# Side-chain preferences of a minibinder against an ASCH domain-containing protein

The target is an ASCH domain-containing protein from the Terrabacteria group. Its site combines loops, tyrosine-rich strands and part of a helix, and faces the first two helices of a 69-residue minibinder.

Target sequence: MKEKIIVISILSYYAKQIFAGTKHFEFRKSPIKNEDLNKPVYVYSAKEDKKIIGKFEVSKVHKGNLDEILKITGYDKRQDKGEIENYFKNSETCFALELSCVNKFTCPLSLSEMRKIQSNITMPQYYTYIYSNNPLFDKIKKLK

Starting binder sequence: MAITDAQARAIAESALQNNREIFGDTLTRDQLVEKAFETYEADYGEHDERTYRATKRRIAEILDELLAA

Predicted starting complex, target first:
Amino acid sequence: MKEKIIVISILSYYAKQIFAGTKHFEFRKSPIKNEDLNKPVYVYSAKEDKKIIGKFEVSKVHKGNLDEILKITGYDKRQDKGEIENYFKNSETCFALELSCVNKFTCPLSLSEMRKIQSNITMPQYYTYIYSNNPLFDKIKKLK
Amino acid sequence: MAITDAQARAIAESALQNNREIFGDTLTRDQLVEKAFETYEADYGEHDERTYRATKRRIAEILDELLAA
Repeated sequence: MKEKIIVISILSYYAKQIFAGTKHFEFRKSPIKNEDLNKPVYVYSAKEDKKIIGKFEVSKVHKGNLDEILKITGYDKRQDKGEIENYFKNSETCFALELSCVNKFTCPLSLSEMRKIQSNITMPQYYTYIYSNNPLFDKIKKLK
Repeated sequence: MAITDAQARAIAESALQNNREIFGDTLTRDQLVEKAFETYEADYGEHDERTYRATKRRIAEILDELLAA
């Protein structure tokens, strides 16, 4: 099987919080695969930013109902709690991805730069794999 | 439509690949259309409602073609 890297799409509003150090969890309606735990995950800051701006790893996946997830993550005491409640408003099961090894890049890679290499590249609004035979693979791995 | 047909096809193909690799082919056709459209909105969205509807319709058509293959 070809070597791969993991890219996750996060709205720029939340991605900025992660790399500013004020957000330590990523909330999702489904877990990530166990094989992807503790591996570098490159963050595509979506919509307003449209750049790969850094990376983190997921050290643990927390599963529960909304109240359990808010308590475990400490969001039950945060001013932005309502944003998480709204995200999960129709969900019985909630996941919080615990983030580690957070590293913001000094030289982000924009979608327009990526498209000069692969003209129709797109970033799905969940996570995806980029394999070693993709010309972007080495470009992304070299970001710092 | 605010994107080229090639771009719409790339978005649809990416959604199918993501479904296969990440979701184990469990997403319904309607879920695929919604996920593909979210990708469009994230990368290209800043258009009127008519443009959004036309773009979503074209992405859905391409997904239906790809699913039928």

All structures and binding effects described here are computed and would need to be confirmed by experiment. Each round mutates the reference, meaning the best design so far, and is compared with it. Mutations carry forward only when a variant becomes the new reference.

## Helix 1 and accompanying positions on helix 2

Round 1 changes binder glutamate 21 to methionine and tyrosine 44 to tryptophan. Glu21 lies against target Tyr129 and Tyr131, hydrogen-bonding to the latter and, through its backbone, to target Lys33. Binder Tyr44 rests on target Arg115 and hydrogen-bonds to it. The pair amounts to a downgrade in predicted binding. No reliable pose emerges; disrupted hydrogen bonding is a possible cause, but neither mutation can be singled out.

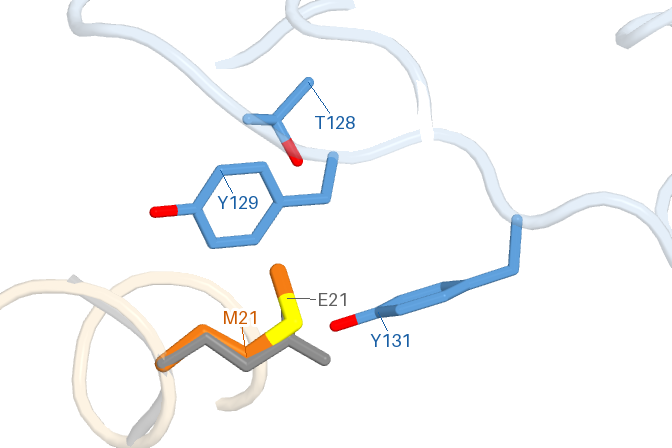
Glutamate 21 to methionine, overlaid on the earlier pose, with the old side chain gray, the new one orange and target Thr128, Tyr129 and Tyr131 blue. Dashes in these pictures mark polar contacts in a single prediction; the text follows the consensus of the predictions, so the two can differ.

Round 2 changes binder isoleucine 11 to glutamine and isoleucine 22 to tyrosine. Ile11 sits against target Thr122, and Ile22 against target Tyr127 and Tyr129. Predicted target engagement is greatly reduced relative to the reference. The binder cannot be placed with confidence. Both mutations put longer, more polar groups at nonpolar contacts, and either could be responsible.

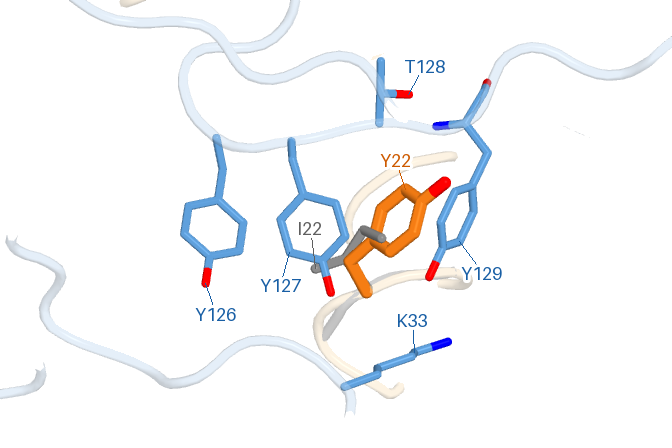
Isoleucine 22 to tyrosine, overlaid on the earlier pose, near target Lys33, Tyr127 and Tyr129.

Round 3 changes binder asparagine 18 to leucine and lysine 35 to leucine. Asn18 contacts target Pro124 and hydrogen-bonds to the backbone of target Tyr127, while Lys35 grazes target Tyr126. Following these mutations, modelled binding is reduced, and the pose is uncertain. A leucine side chain cannot make the asparagine's hydrogen bond, which may contribute, although the two effects are not separated.

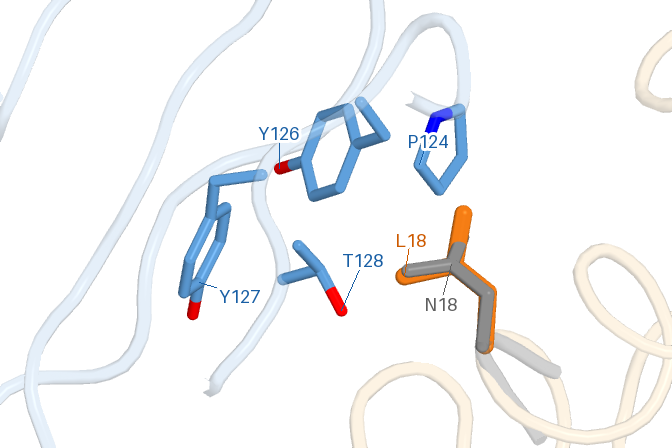
Asparagine 18 to leucine, beside target Pro124, Tyr126, Tyr127 and Thr128.

Round 4 changes only binder isoleucine 22 to tryptophan, at the contact with target Tyr127 and Tyr129. Incorporating tryptophan is expected to reduce affinity. There is no dependable pose to inspect, but the large indole may fit poorly where a compact branched side chain meets the target's rings.

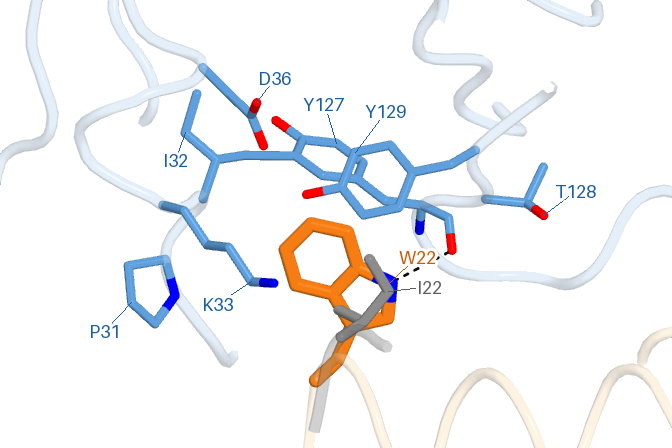
Isoleucine 22 to tryptophan, with target residues including Lys33, Tyr127 and Tyr129.

## The edges of the interface

Round 5 changes binder glutamate 41 to tyrosine, at a helix 2 position with no stable target contact. This is best regarded as a neutral mutation for predicted binding. The new ring only brushes target Lys47, probably burying too little surface to matter.

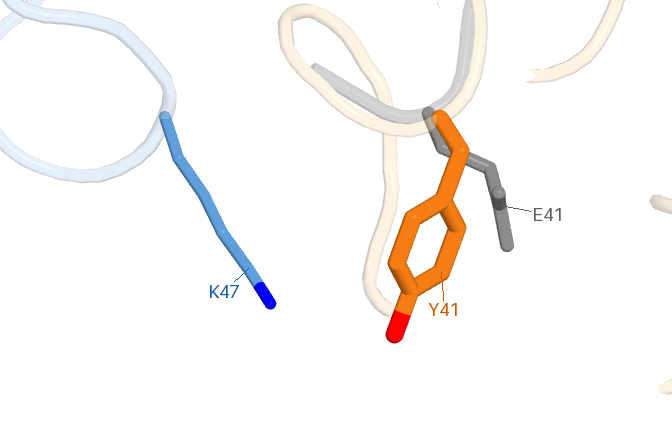
Glutamate 41 to tyrosine, near target Lys47.

Round 6 changes binder isoleucine 11 to valine, shortening the side chain that rests on target Thr122. Computed engagement is comparable to the reference. Valine scarcely reaches Thr122, and binder Ala42 loses its contacts with target Lys47 and Gln125, suggesting that these interactions contribute little in this design.

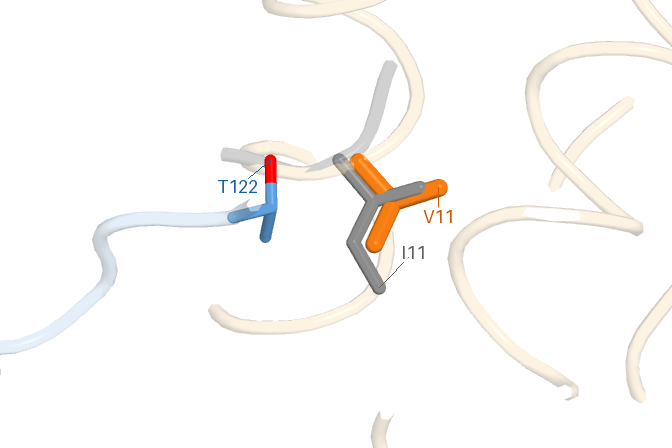
Isoleucine 11 to valine, beside target Thr122.

Round 7 changes binder tyrosine 44 to glutamate, replacing the ring that leans on and hydrogen-bonds to target Arg115. After the mutation, predicted binding is essentially unaltered. Glu44 forms a salt bridge with Arg115, while binder Asp43 loses its own and settles against target Tyr44. One ion pair appears simply to replace another.

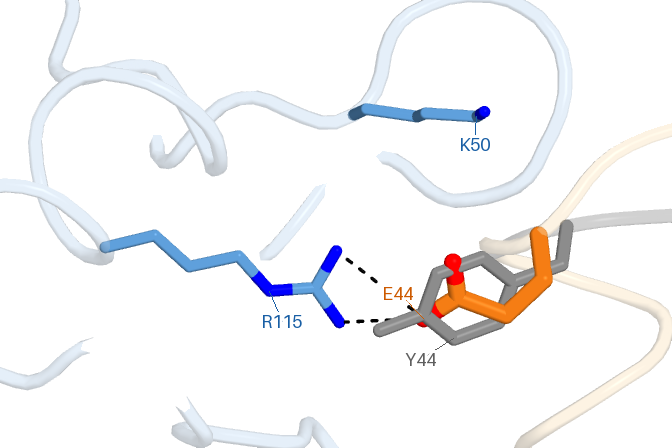
Binder tyrosine 44 to glutamate, with target Lys50 and Arg115.

Round 8 changes binder alanine 42 to serine and glutamate 46 to aspartate. Ala42 touches target Gln125 and shares a backbone-to-backbone hydrogen bond with target Lys47; Glu46, in a loop, has no persistent partner. Incorporating both is not expected to alter affinity appreciably. Ser42 hydrogen-bonds to Gln125 and binder Ser14 to target Thr122, while Asp46 stays unengaged. The new bonds may only repay the cost of displacing water.

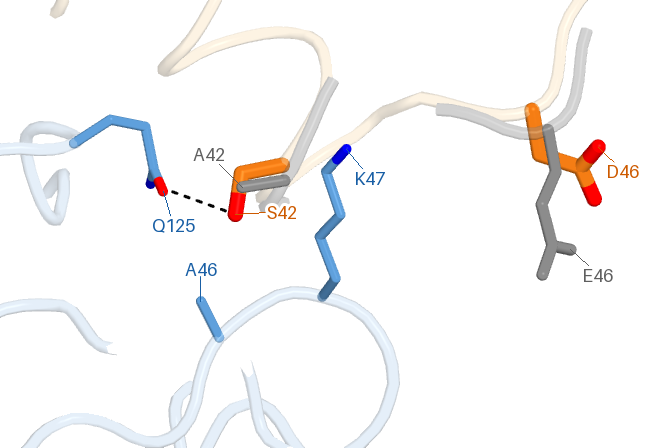
Alanine 42 to serine and glutamate 46 to aspartate, with target Ala46, Lys47 and Gln125.

## Helix 2 and the target loop around Gln125

Round 9 changes binder lysine 35 to arginine, where the lysine makes only glancing contact with target Tyr126. The mutation represents a large upgrade in predicted binding, and the variant becomes the reference. Arg35 lies along target Gln125 and hydrogen-bonds to its backbone. Binder Thr39 trades contact with target Pro124 for a hydrogen bond to Gln125, while binder Ala42 gives up its Lys47 bond and Gln125 contact. Since the charge is unchanged, the gain probably reflects the reach and hydrogen-bonding geometry of the flat guanidinium group.

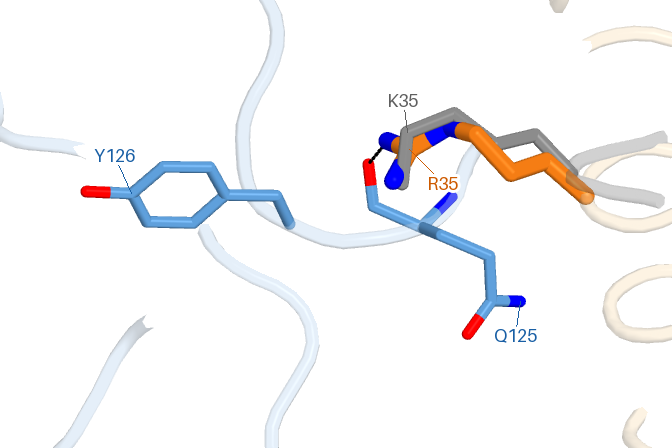
Lysine 35 to arginine, beside target Gln125 and Tyr126.

Round 10 changes binder alanine 42 to serine and aspartate 43 to glutamate. In the current reference, Ala42 skims target Lys47 and Lys50. Asp43 touches target Leu111 and hydrogen-bonds to target Tyr44 and, through its backbone, to Lys50. Predicted engagement is improved, and both mutations join Arg35 in the reference.

Ser42 now hydrogen-bonds to the backbone of target Lys47. Glu43 loses the Tyr44 bond, keeps Leu111 and Lys50, and adds a salt bridge with target Arg115, packing against target Thr122, and hydrogen bonds to Thr122 and the backbone of target Met123. Its extra methylene plausibly brings these partners within reach, although the credit cannot be divided between the mutations.

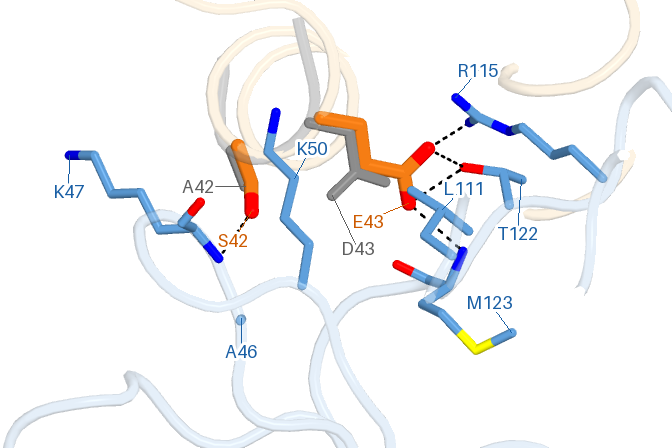
Aspartate 43 to glutamate and alanine 42 to serine, with target Lys47, Lys50, Leu111, Arg115, Thr122 and Met123.

## Polar contacts along both helices

Round 11 changes binder glutamate 21 to arginine, at the position contacting target Lys33, Tyr129 and Tyr131. Following this charge reversal, modelled binding is sharply reduced. No trustworthy pose is found. Arginine is longer and cannot accept a side-chain hydrogen bond from Tyr131, and its charge may be unwelcome near Lys33.

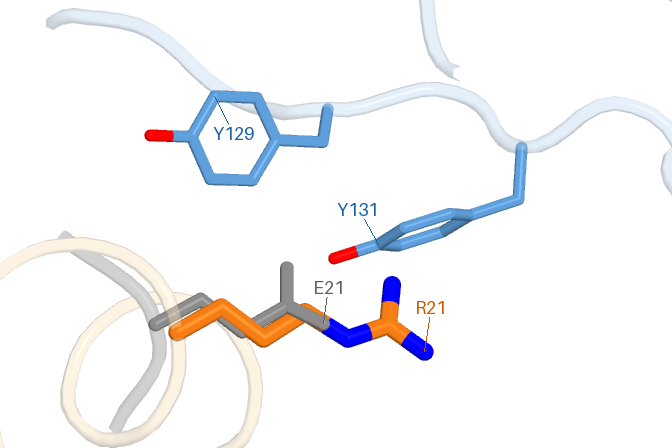
Glutamate 21 to arginine, near target Tyr129 and Tyr131.

Round 12 changes binder arginine 35 to asparagine and serine 42 to valine. The original residues hydrogen-bond to the backbones of target Gln125 and Lys47, respectively. Incorporating the pair is expected to reduce affinity greatly. Asn35 hardly reaches Gln125, and Val42 rests on Lys47 without bonding. Binder Thr39 and Glu43 also lose their hydrogen bonds to target Gln125 and Thr122. The weakened polar network is a likely cause, with each mutation's share unresolved.

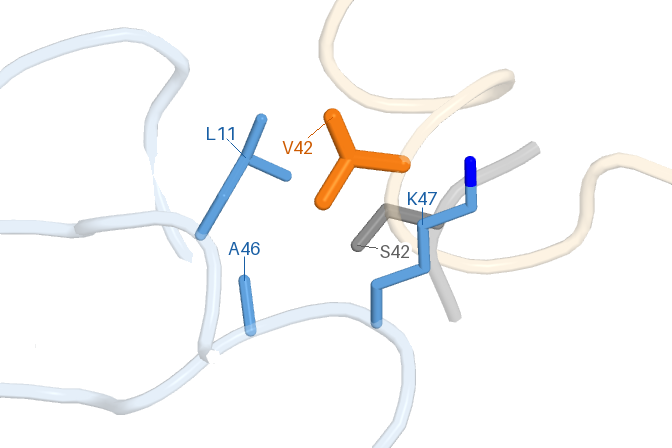
Serine 42 to valine, with target Leu11, Ala46 and Lys47.

Round 13 changes binder glutamate 21 to glutamine, placing an amide where the acid meets target Tyr129 and Tyr131. This counts as a downgrade in predicted binding. Gln21 keeps its backbone bond to target Lys33 but leaves both tyrosines and hydrogen-bonds to target Thr128. Among other shifts, binder Arg35 and Glu43 lose their bonds to target Gln125 and Thr122. Because glutamine has nearly the shape of glutamate, the carboxylate itself seems important, consistent with the methionine and arginine variants.

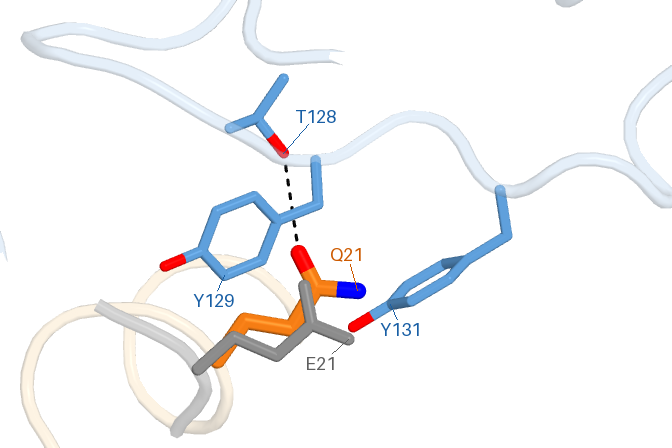
Glutamate 21 to glutamine, beside target Thr128, Tyr129 and Tyr131.

Round 14 changes binder glutamate 38 to arginine, at a side chain lying against target Gln125. Computed engagement is comparable to the reference, which keeps Glu38. Arginine makes the same contact, suggesting that this position uses the aliphatic stem common to both residues and is fairly indifferent to charge.

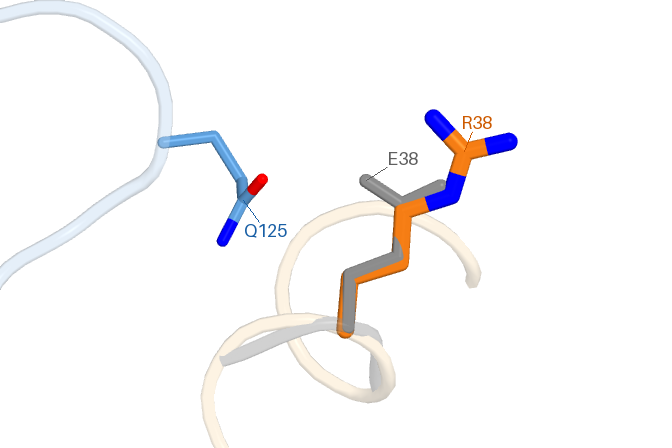
Glutamate 38 to arginine, beside target Gln125.

Round 15 changes binder arginine 35 to glutamine, replacing the residue that lies along target Gln125 and bonds to its backbone. After this mutation, predicted binding is much reduced. Gln35 makes only marginal contact with Gln125, and binder Ile11 comes away from target Thr122. Glutamine can donate hydrogen bonds but, like asparagine, is probably too short to substitute for arginine here.

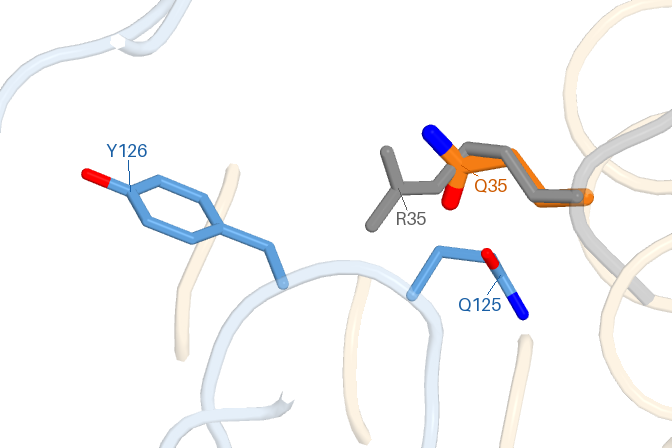
Arginine 35 to glutamine, with target Gln125 and Tyr126.

## The target surfaces around Leu111 and Tyr127

Round 16 changes binder glutamate 43 to phenylalanine. Glu43 touches target Leu111, pairs with Arg115 and hydrogen-bonds to Lys50, Thr122 and Met123. Modelled engagement is greatly reduced relative to the reference. The ring nestles among target Tyr44, Leu111, Thr122 and Met123, and the residue's backbone bonds to Arg115. However, the salt bridge and side-chain hydrogen bonds vanish, and binder Arg35 loses its hold on target Gln125. Added nonpolar contact apparently cannot compensate.

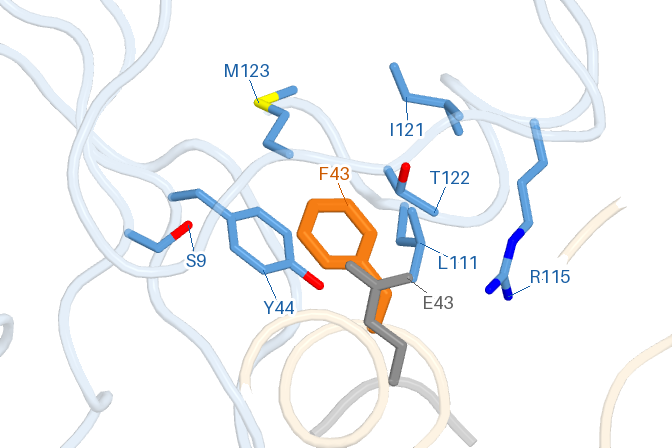
Glutamate 43 to phenylalanine, among target Tyr44, Leu111, Arg115, Thr122 and Met123.

Round 17 changes binder glutamate 43 to leucine, putting a smaller hydrophobic group where the acid engages target Arg115, Thr122 and Met123. The result is a large downgrade in predicted binding. Leu43 keeps the backbone bond to target Lys50 and contacts Leu111, Thr122 and Met123. Binder Arg35 shifts its bond from the backbone of target Gln125 to the side chain, and binder Thr39 loses its bond there. Taken with phenylalanine, this points to the missing carboxylate more than to ring bulk.

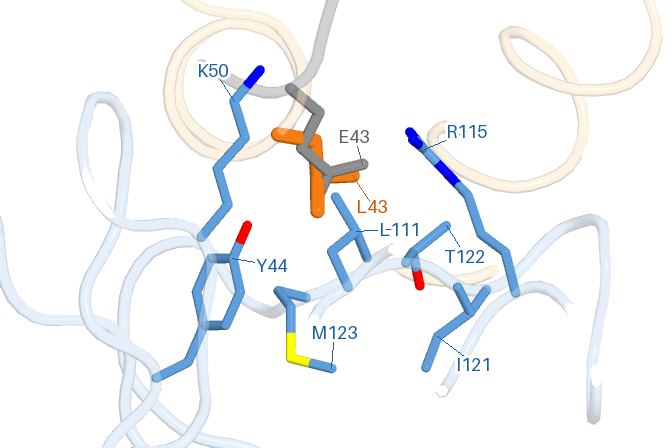
Glutamate 43 to leucine, among target Lys50, Leu111, Arg115, Thr122 and Met123.

Round 18 changes binder isoleucine 22 to glutamate, at the nonpolar contact with target Tyr127 and Tyr129. Incorporating glutamate is expected to reduce affinity severely. Glu22 lies against target Tyr126 instead, binder Asn18 loses target Pro124 and Tyr127, and binder Glu21 loses its bond to target Lys33. Some contacts appear elsewhere, including binder Gln7 on target Asn120. The cost of burying a charge against aromatic rings probably displaces helix 1.

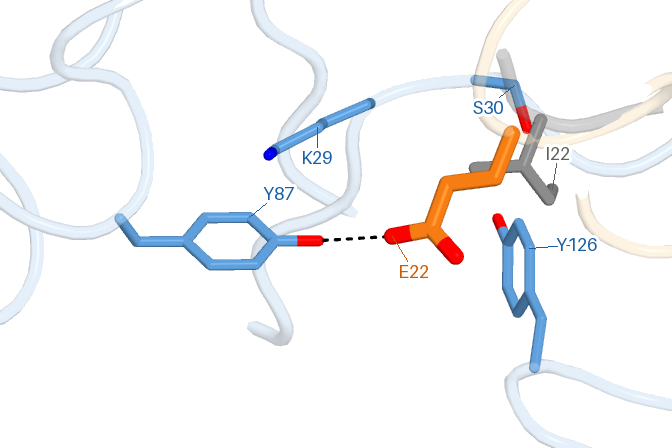
Isoleucine 22 to glutamate, with the old binder overlaid on the new pose, near target Lys29, Ser30, Tyr87 and Tyr126.

## The interface as a whole

The best design is that of round 10, which carries lysine 35 to arginine, alanine 42 to serine and aspartate 43 to glutamate. Its predicted binding is far better than that of the starting design, and its interface is modelled with confidence.

Final binder sequence: MAITDAQARAIAESALQNNREIFGDTLTRDQLVERAFETYESEYGEHDERTYRATKRRIAEILDELLAA

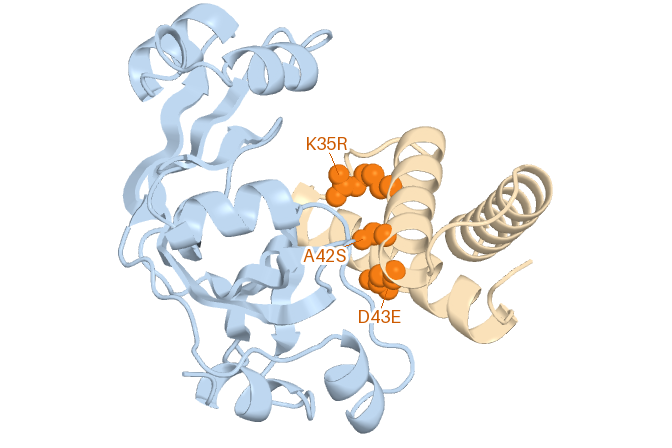
The final complex, with the target pale blue, the binder pale orange and the side chains that differ from the start shown as orange spheres.

On binder helix 2, the predictions favor polar side chains that reach the target's backbone. The clearest case is Arg35, which bonds to target Gln125 alongside binder Thr39. Position 43 favors a carboxylate facing target Arg115, Thr122 and Met123, with glutamate doing best in combination with Ser42, whose hydroxyl meets the backbone of target Lys47.

On binder helix 1, they favor the starting residues: an acid at position 21 against target Tyr129 and Tyr131, and a compact hydrophobic isoleucine at position 22 against target Tyr127 and Tyr129. Binder Asn18, bonded to the Tyr127 backbone, also seems worth keeping, though it is never mutated alone. Binder positions 11, 38, 41 and 44 tolerate valine, arginine, tyrosine and glutamate, respectively, without predicted benefit.

The predictions argue against shorter side chains at binder position 35, removing or reversing the charge at 21, bulky aromatic or acidic residues at 22, and hydrophobic residues at 43, even where these add packing against the target.